# Interface changes in a minibinder designed against a bacterial oxidoreductase

The starting design was a helical minibinder of 93 residues, modelled with its second and fourth helices lying against a bacterial NADP-dependent oxidoreductase domain-containing protein. All structures and outcomes here were computed, so each gain or loss in binding is a prediction rather than a measurement.

Target sequence: MEKRAFGTTGQQFPILSFGAQRIVDEHGCSEEEAVRIVHRAIEAGVTYFDTAPSYSAGQSEQRLGLALEGRRSDVWIATKTHDRTRDGSWRLLEASLKRLKTDHVDEWRLHNIMTMEELDACFAADGALKALQEAQEQGVVKKLSISGHTNPSVQLEALERFAFDSALVAVSAPDHLIYSFAHEFLPKALERGTAVIGMKVFALGKLAPWYEKALQYTWSLPVSTAIVGMETMDQLERNLAAARSFRPMTEVEQLEFLKEIAHLATPDVLRWKASEWTSGQWYQRP

Starting design: GLEEEIDEFIREIEELLRSGDPDAKRRAEEMAYHFFERDVSTNTGKLGGDVEEIARLLEKAIERLKELAEAHPELRGVVDRAKSVFSRFDELR

Structure prediction before any mutation:
């Protein structure tokens, strides 16, 4: 599997990384199957694992913690805070550490910052960023991160204000035609040495008819790695096979694919681009 | 359709410029960002991915916005946003 530098952190990861959102009851994945999938991924060389406290009310973190018992030093764990305050973020981290059965995580990320108001709240004196910095100073987390699905301009402003080590952003093929992170965000992040992590590779399953092309497209971008969700052993093996056979798409191949899927570049398909995603308690959405 | 939405967008920009709002440049750029980045793409889905028609309509919109920008240089960011989105559809034609 191809490995890539993770920004300026000195880390390298395979292009395929594990999204743990789907190893849960809600997606038909039993606890026993979740453990088998995670163990097989580690055996295959996957070292980066992404989770969050909001994933199935903590079940994702709990199952990852179970699977990693005795294997913690073999992997990189990233989790998140969806609370915009310092104190709320600390409470979430403490719960995450308990569920993950570890005294530290490798990466901690502001989860899905969609608006300037949310960004400002995180950057306030009592905001979530203060918790991120304190946890790093205390050695509870190593690297600091931010994620966002909807608005590249918000993520760009975040990088202007603070030197995050990484950013987790939506870079599926149709994302290029609607609030494009690949066009607006990726070049600036690379200039700053920020590791860019791809997500939403299959556009919540809408790209299933183009399974291998969807993976190849995202891996052909200058991302450090892509987080891919899976809930079955067959999906894991298919993803591993795709990663082992990966060869970059040419520019022409990328444009041909974009033209083929251009009709999917709408908020109906890419739901994280819809204006209503910026209201309410977004972290309760699928 | 998209042509009617472009007409409405331009009217809203003109109204904003007439209002005397000291934040008019920033607000116009914010309006253009959401209109060109999302509302145009929404019409891509409705048009079945008709890249040719979308690129044609965006080209017309850019010419209209350039005319406004001659009298209102603060609209340069609005024109630049429209061109950025146009280029993504144009290269697929």
């Amino acid at each position: 599997m191809e490995k890539r530098a993770f920004g300026t952190t000195g880390q390298q990861f395979p292009i395929l990384s594990f999204g743990a959102q789907r190893i849960v009851d809600e997606h038909g994945c039993s606890e026993e199957e979740a453990v088998r999938i995670v163990h097989r991924a580690i055996e295959a060389g996957v070292t980066y694992f992404d989770t969050a406290p909001s994933y199935s009310a903590g079940q994702s973190e709990q199952r990852l913690g179970l699977a990693l018992e005795g294997r913690r030093s073999d992997v990189w764990i990233a989790t998140k805070t969806h609370d915009r305050t310092r104190d709320g973020s600390w409470r979430l981290l403490e719960a995450s550490l308990k569920r993950l059965k570890t005294d530290h995580v490798d990466e901690w990320r502001l989860h899905n910052i969609m608006t300037m108001e949310e960004l400002d709240a995180c950057f306030a004196a009592d905001g979530a960023l203060k918790a991120l910095q304190e946890a790093q100073e205390q050695g509870v987390v190593k690297k600091l991160s931010i994620s966002g699905h909807t608005n590249p301009s918000v993520q760009l402003e975040a990088l202007e204000r603070f030197a995050f080590d990484s950013a987790l952003v939506a870079v599926s093929a149709p994302d290029h035609l609607i609030y494009s992170f690949a066009h607006e965000f990726l070049p600036k992040a690379l200039e700053r040495g920020t590791a860019v992590i791809g997500m939403k590779v299959f556009a919540l399953g809408k790209l299933a008819p183009w399974y291998e092309k969807a993976l190849q497209y995202t891996w052909s971008l200058p991302v450090s790695t892509a987080i891919v969700g899976m809930e079955t052993m067959d999906q894991l093996e298919r993803n591993l096979a795709a990663a082992r056979s990966f060869r970059p798409m040419t520019e022409v191949e990328q444009l041909e694919f974009l033209k083929e899927i251009a009709h999917l570049a709408t908020p109906d398909v890419l739901r994280w681009k819809a204006s209503e995603w910026t209201s309410g308690q977004w972290y309760q959405r699928p | 359709g998209l042509e009617e939405e472009i007409d409405e967008f331009i009217r809203e920009i003109e109204e904003l410029l007439r209002s005397g709002d000291p934040d008019a440049k920033r607000r116009a750029e914010e309006m253009a960002y959401h209109f060109f980045e999302r509302d145009v793409s929404t019409n891509t889905g409705k048009l079945g991915g008709d890249v040719e028609e979308i690129a044609r309509l965006l080209e017309k919109a850019i010419e209209r916005l350039k005319e406004l920008a001659e009298a209102h240089p603060e609209l340069r960011g609005v024109v630049d946003r429209a061109k950025s989105v146009f280029s993504r559809f144009d290269e697929l034609r």

On binder helix 2, Y33, H34, E37 and R38 gathered around target Y179, while S41 and T44 met target I178 and A262, respectively. On helix 4, R81 and R88 formed salt bridges with target E184, and F89, E91 and L92 lay against a patch formed by target L177, L255 and L258. Below, residues numbered up to 93 belong to the binder and higher numbers to the target. Each mutant was made from, and compared with, the running best, initially the starting design.

## 1. G49W

G49, in a binder loop, only grazed target A262 and H263. With tryptophan there, predicted binding was reduced, and the change was dropped. W49 found no lasting contact, so the loop may have given up glycine's flexibility for nothing in return.

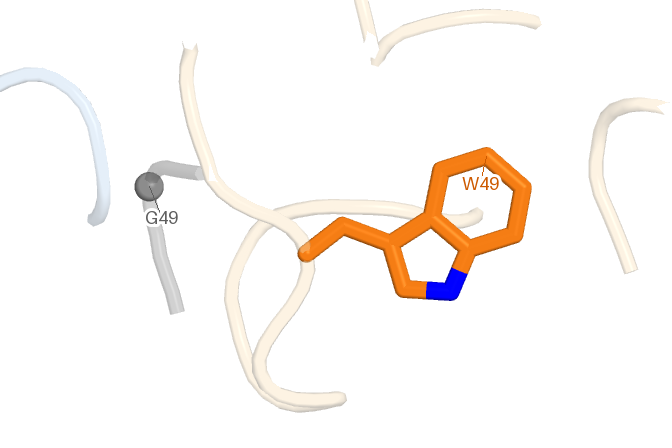
G49W, with the old binder laid onto the new pose and no target residue near enough to draw; close-ups show old side chains in gray, new ones in orange and target residues in blue. Dashes in these pictures mark polar contacts in a single prediction; the text goes by what most predictions agree on, which may be fewer bonds.

## 2. Y33W/E37K

On helix 2, Y33 hydrogen-bonded to target N151 and the S153 backbone and rested against Y179. E37 hydrogen-bonded to the Y179 backbone, close to the like charge of E184. The mutant ranked far worse and was discarded. It could not be placed reliably on the target. A bulkier ring or the loss of the carboxylate may have upset the arrangement around Y179, but the two effects could not be separated.

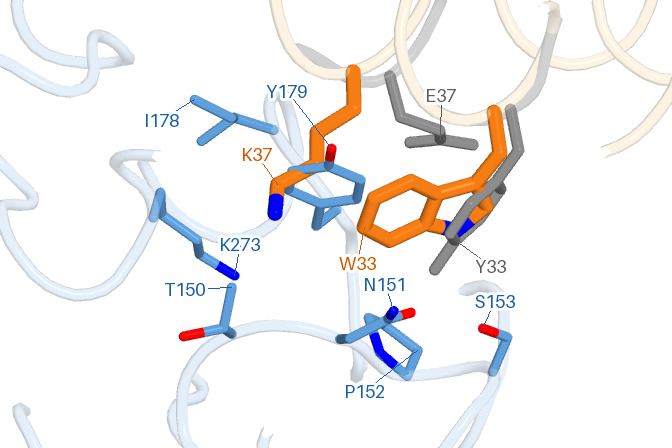
Y33W/E37K laid onto the earlier design's pose, near target N151, S153 and Y179.

## 3. E15R/R38K/T42E/T44F

E15, on helix 1, had no stable contact with the target. On helix 2, R38 lay against target Y179, P267 and S275, T42 brushed A265 through P267, and T44 touched A262. Together these changes are expected to hurt, and none was kept.

K38 hydrogen-bonded to S275 but left P267, which E42 now met. F44 reached A262 and A265, and R15 stayed clear of the target. Meanwhile, hydrogen bonds from H34 and E37 to Y179, and from S41 to the L177 backbone, disappeared. Those losses may have outweighed the new packing.

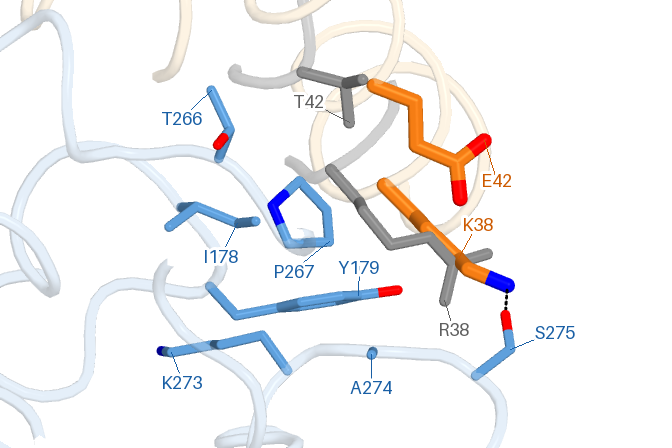
R38K and T42E beside target Y179, P267 and S275.

## 4. S84R

S84, on helix 4, made only glancing contact with target H183 and E184. Arginine improved predicted binding, and the mutant became the running best. R84 packed against both residues, formed a salt bridge with E184 and hydrogen-bonded to the H183 backbone, while R88 gained a hydrogen bond to H183. A long, positive side chain apparently reached an acidic partner that serine was too short to engage.

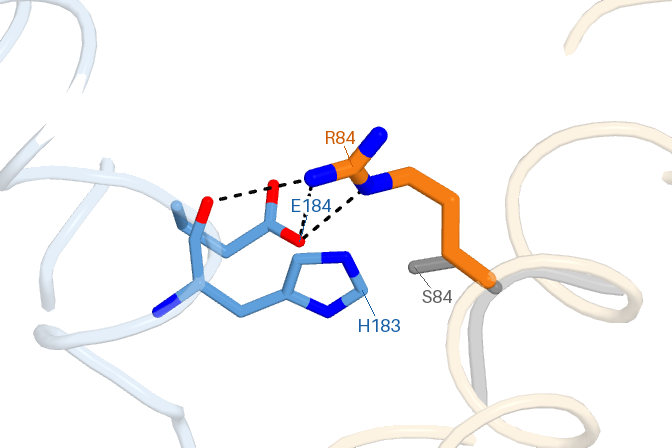
S84R beside target H183 and E184.

## 5. S41F/N43T/T44F/E91I

On helix 2, S41 hydrogen-bonded to the target L177 backbone and touched I178, N43 made no steady contact, and T44 met A262. On helix 4, E91 lay against target L255, near the like-charged E251. The modelled interaction got stronger, and all four changes were carried forward.

F41 covered L177 and I178, F44 spanned A262 and A265, and I91 kept the L255 contact without the charge. T43 remained off the interface. R88 gained a hydrogen bond to the L177 backbone, although E37 and R84 lost bonds to the target backbone. Matching nonpolar side chains to a nonpolar surface probably helped, but no single change can be credited; T44F had also been part of the underperforming mutant 3.

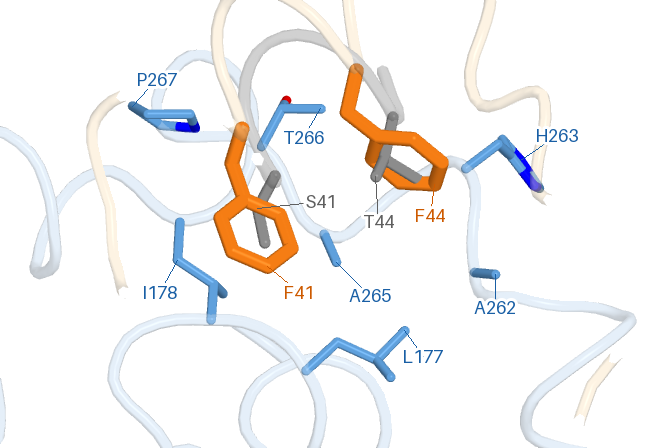
S41F and T44F with target L177, I178, A262 and A265.

## 6. R81E

R81, on helix 4, formed a salt bridge with target E184. The charge reversal underperformed in silico and was not retained. E81 had no persistent contact with the target. R88 picked up a salt bridge to E184 but lost its hydrogen bond to H183. The likely cost was replacing an attractive charge with a repulsive one.

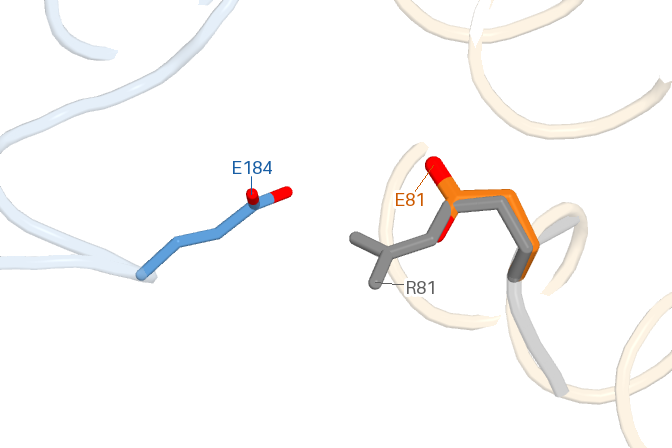
R81E and target E184.

## 7. F41V/L92S

F41 covered target L177 and I178, while L92, at the end of helix 4, nestled against L177, L255, L258 and K259. Predicted binding fell sharply, so the running best stood. V41 still touched L177 and I178 and added A265, but S92 lost hold of the target, and R88 came away from L177. Uncovering the leucine-rich patch is a plausible cause, though the smaller residue at position 41 may have contributed.

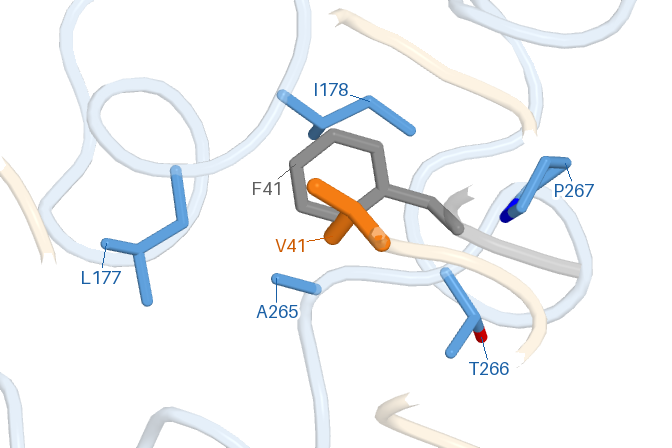
F41V near target L177, I178 and A265.

## 8. F41E/T42F/R88L/L92R

F41 and L92 both met target L177 and its nonpolar neighbours, and T42 skimmed P267. R88 packed against L177 and H183, hydrogen-bonding to the backbone of the former and to the latter. This combination is expected to hurt severely and was rejected. No dependable bound arrangement emerged. Charges placed against nonpolar surface, together with the loss of R88's hydrogen bonds, could account for that.

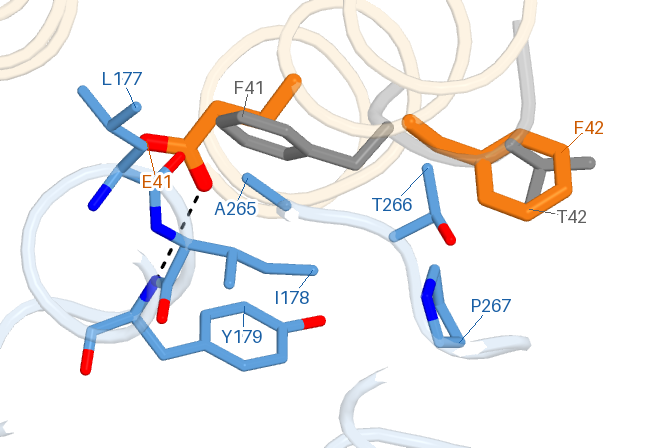
F41E and T42F near target L177, I178 and P267.

## 9. V51I/R84K

V51, on helix 3, scarcely reached target A262, and R84 was paired with E184. The mutant outperformed the running best in silico and replaced it. I51 packed against K259 and A262, K84 preserved the salt bridge, and the L92 backbone hydrogen-bonded to K259. Isoleucine's extra carbon may have filled a small gap, although the two changes were not tested apart.

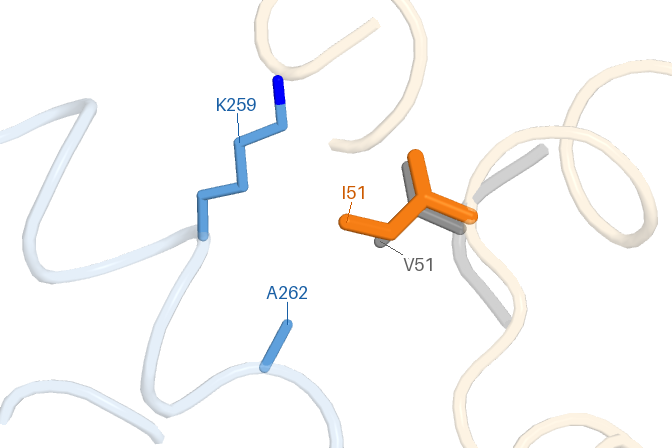
V51I beside target K259 and A262.

## 10. R88F

R88 still packed against target L177 and H183, with hydrogen bonds to H183 and the L177 backbone. The modelled interaction became much weaker with phenylalanine, and arginine was retained. F88 kept only the packing against H183. The position seems to need arginine's reach and hydrogen-bond donors, which a nonpolar ring cannot supply.

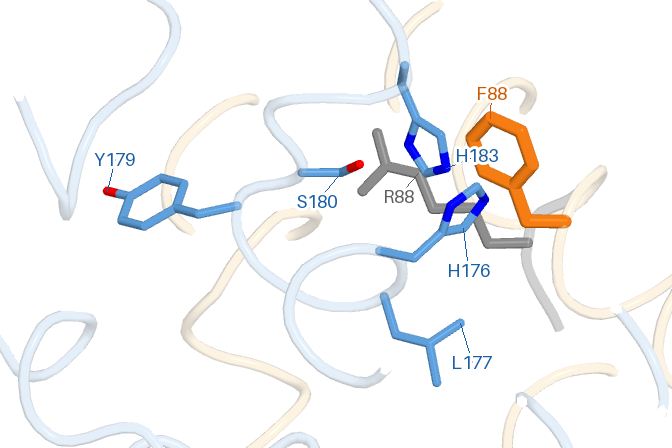
R88F among target H176, L177 and H183.

## 11. G49Q/K84H

Loop residue G49 lightly touched target H263, and K84 held its salt bridge to E184. This mutant ranked far worse and was set aside. Q49 added no real contact. H84 packed against H183 and hydrogen-bonded to E184, but the salt bridge from this position was gone, and R88 traded its bond to the L177 backbone for a salt bridge with E184. Histidine, shorter and mostly neutral, was probably a poor substitute for lysine. Losing the glycine may also have mattered, as in mutant 1.

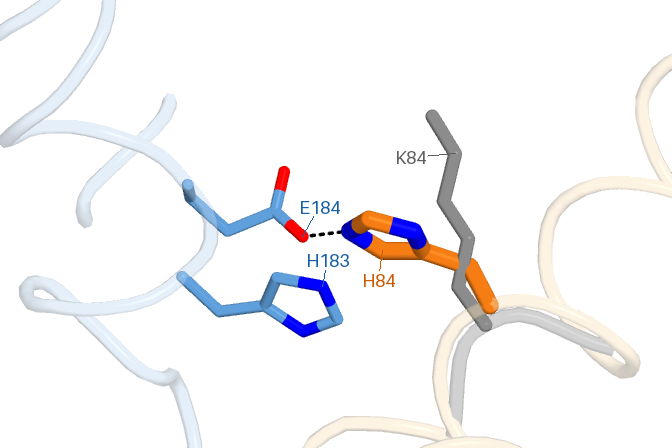
K84H beside target H183 and E184.

## 12. Y33R/E37H/F44K/R88E

Y33 and E37 flanked target Y179, F44 rested on A262, and R88 linked L177 and H183. Predicted binding was greatly reduced, and the running best was unchanged. The complex could not be modelled with confidence. Both contact helices had been altered, including by an acid placed near E184, so no one change could be blamed.

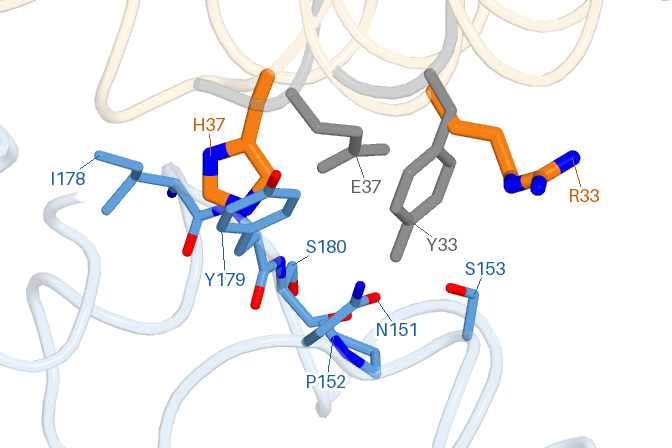
Y33R and E37H laid onto the earlier design's pose, near target S153 and Y179.

## 13. D23E/T42P/I51V/K84S

D23 sat in a loop without steady target contact, and T42 was at the edge of target P267. I51 met K259 and A262, and K84 paired with E184. The mutant underperformed by a wide margin in silico and was not kept.

E23 remained out of contact and P42 packed against P267. Returning to V51 and S84 removed the packing and the salt bridge gained earlier at those positions, and R88 lost contact with L177. These losses probably contributed, and proline may also have strained helix 2.

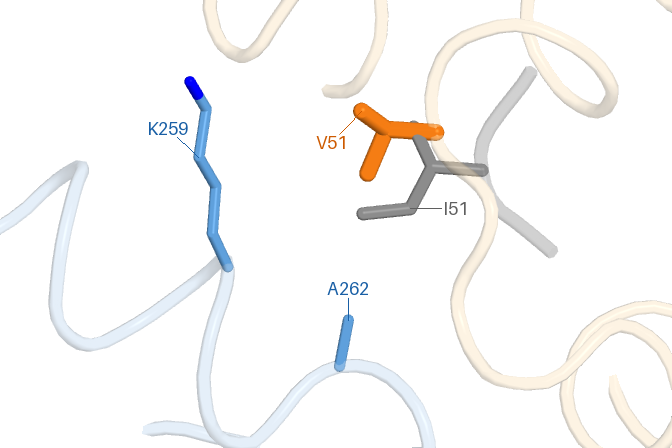
I51V with target K259 and A262.

## 14. L92N

L92 lay against target L255, and its backbone hydrogen-bonded to K259. Asparagine is expected to hurt greatly, so leucine stayed. N92 made no stable contact, and R88 lost its bond to the L177 backbone. As with serine in mutant 7, a polar side chain appeared unable to hold the end of helix 4 on this nonpolar patch.

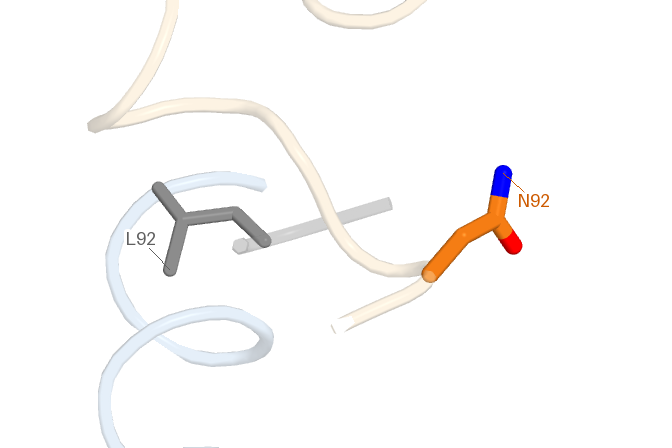
L92N, with the old binder laid onto the new pose and no target residue close enough to appear.

## The final design and what the target favors

Mutant 9 was the best overall. It carried S41F/N43T/T44F/V51I/S84K/E91I relative to the start, ranked far better in predicted binding, and had a confidently modelled interface.

Final design: GLEEEIDEFIREIEELLRSGDPDAKRRAEEMAYHFFERDVFTTFGKLGGDIEEIARLLEKAIERLKELAEAHPELRGVVDRAKKVFSRFDILR

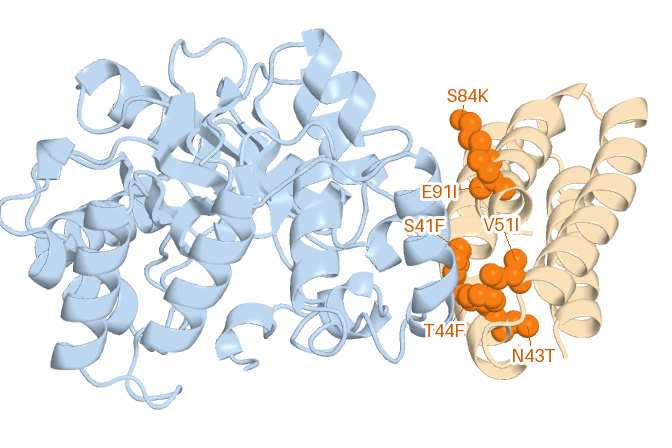
The whole final complex, with the target in pale blue, the binder in pale orange and side chains that differ from the start as orange spheres.

The predictions favor positive charge facing target E184, supplied by R81 and by lysine or arginine at position 84. They also favor arginine at 88, where it can hydrogen-bond to H183 and the L177 backbone.

Elsewhere they favor nonpolar side chains: F41 over target L177 and I178, F44 and I51 around A262, and I91 and L92 against L255. Of these positions, only 92 was tested alone. Y33, H34, E37 and R38 around target Y179 appear worth keeping, although the evidence comes from combined changes and H34 was never varied.

The models argue against an acid at position 81, a nonpolar residue at 88 and a polar one at 92. Less directly, they disfavor charges at 41 and 44, short side chains at 84, and replacing the loop glycine at 49 with a larger residue.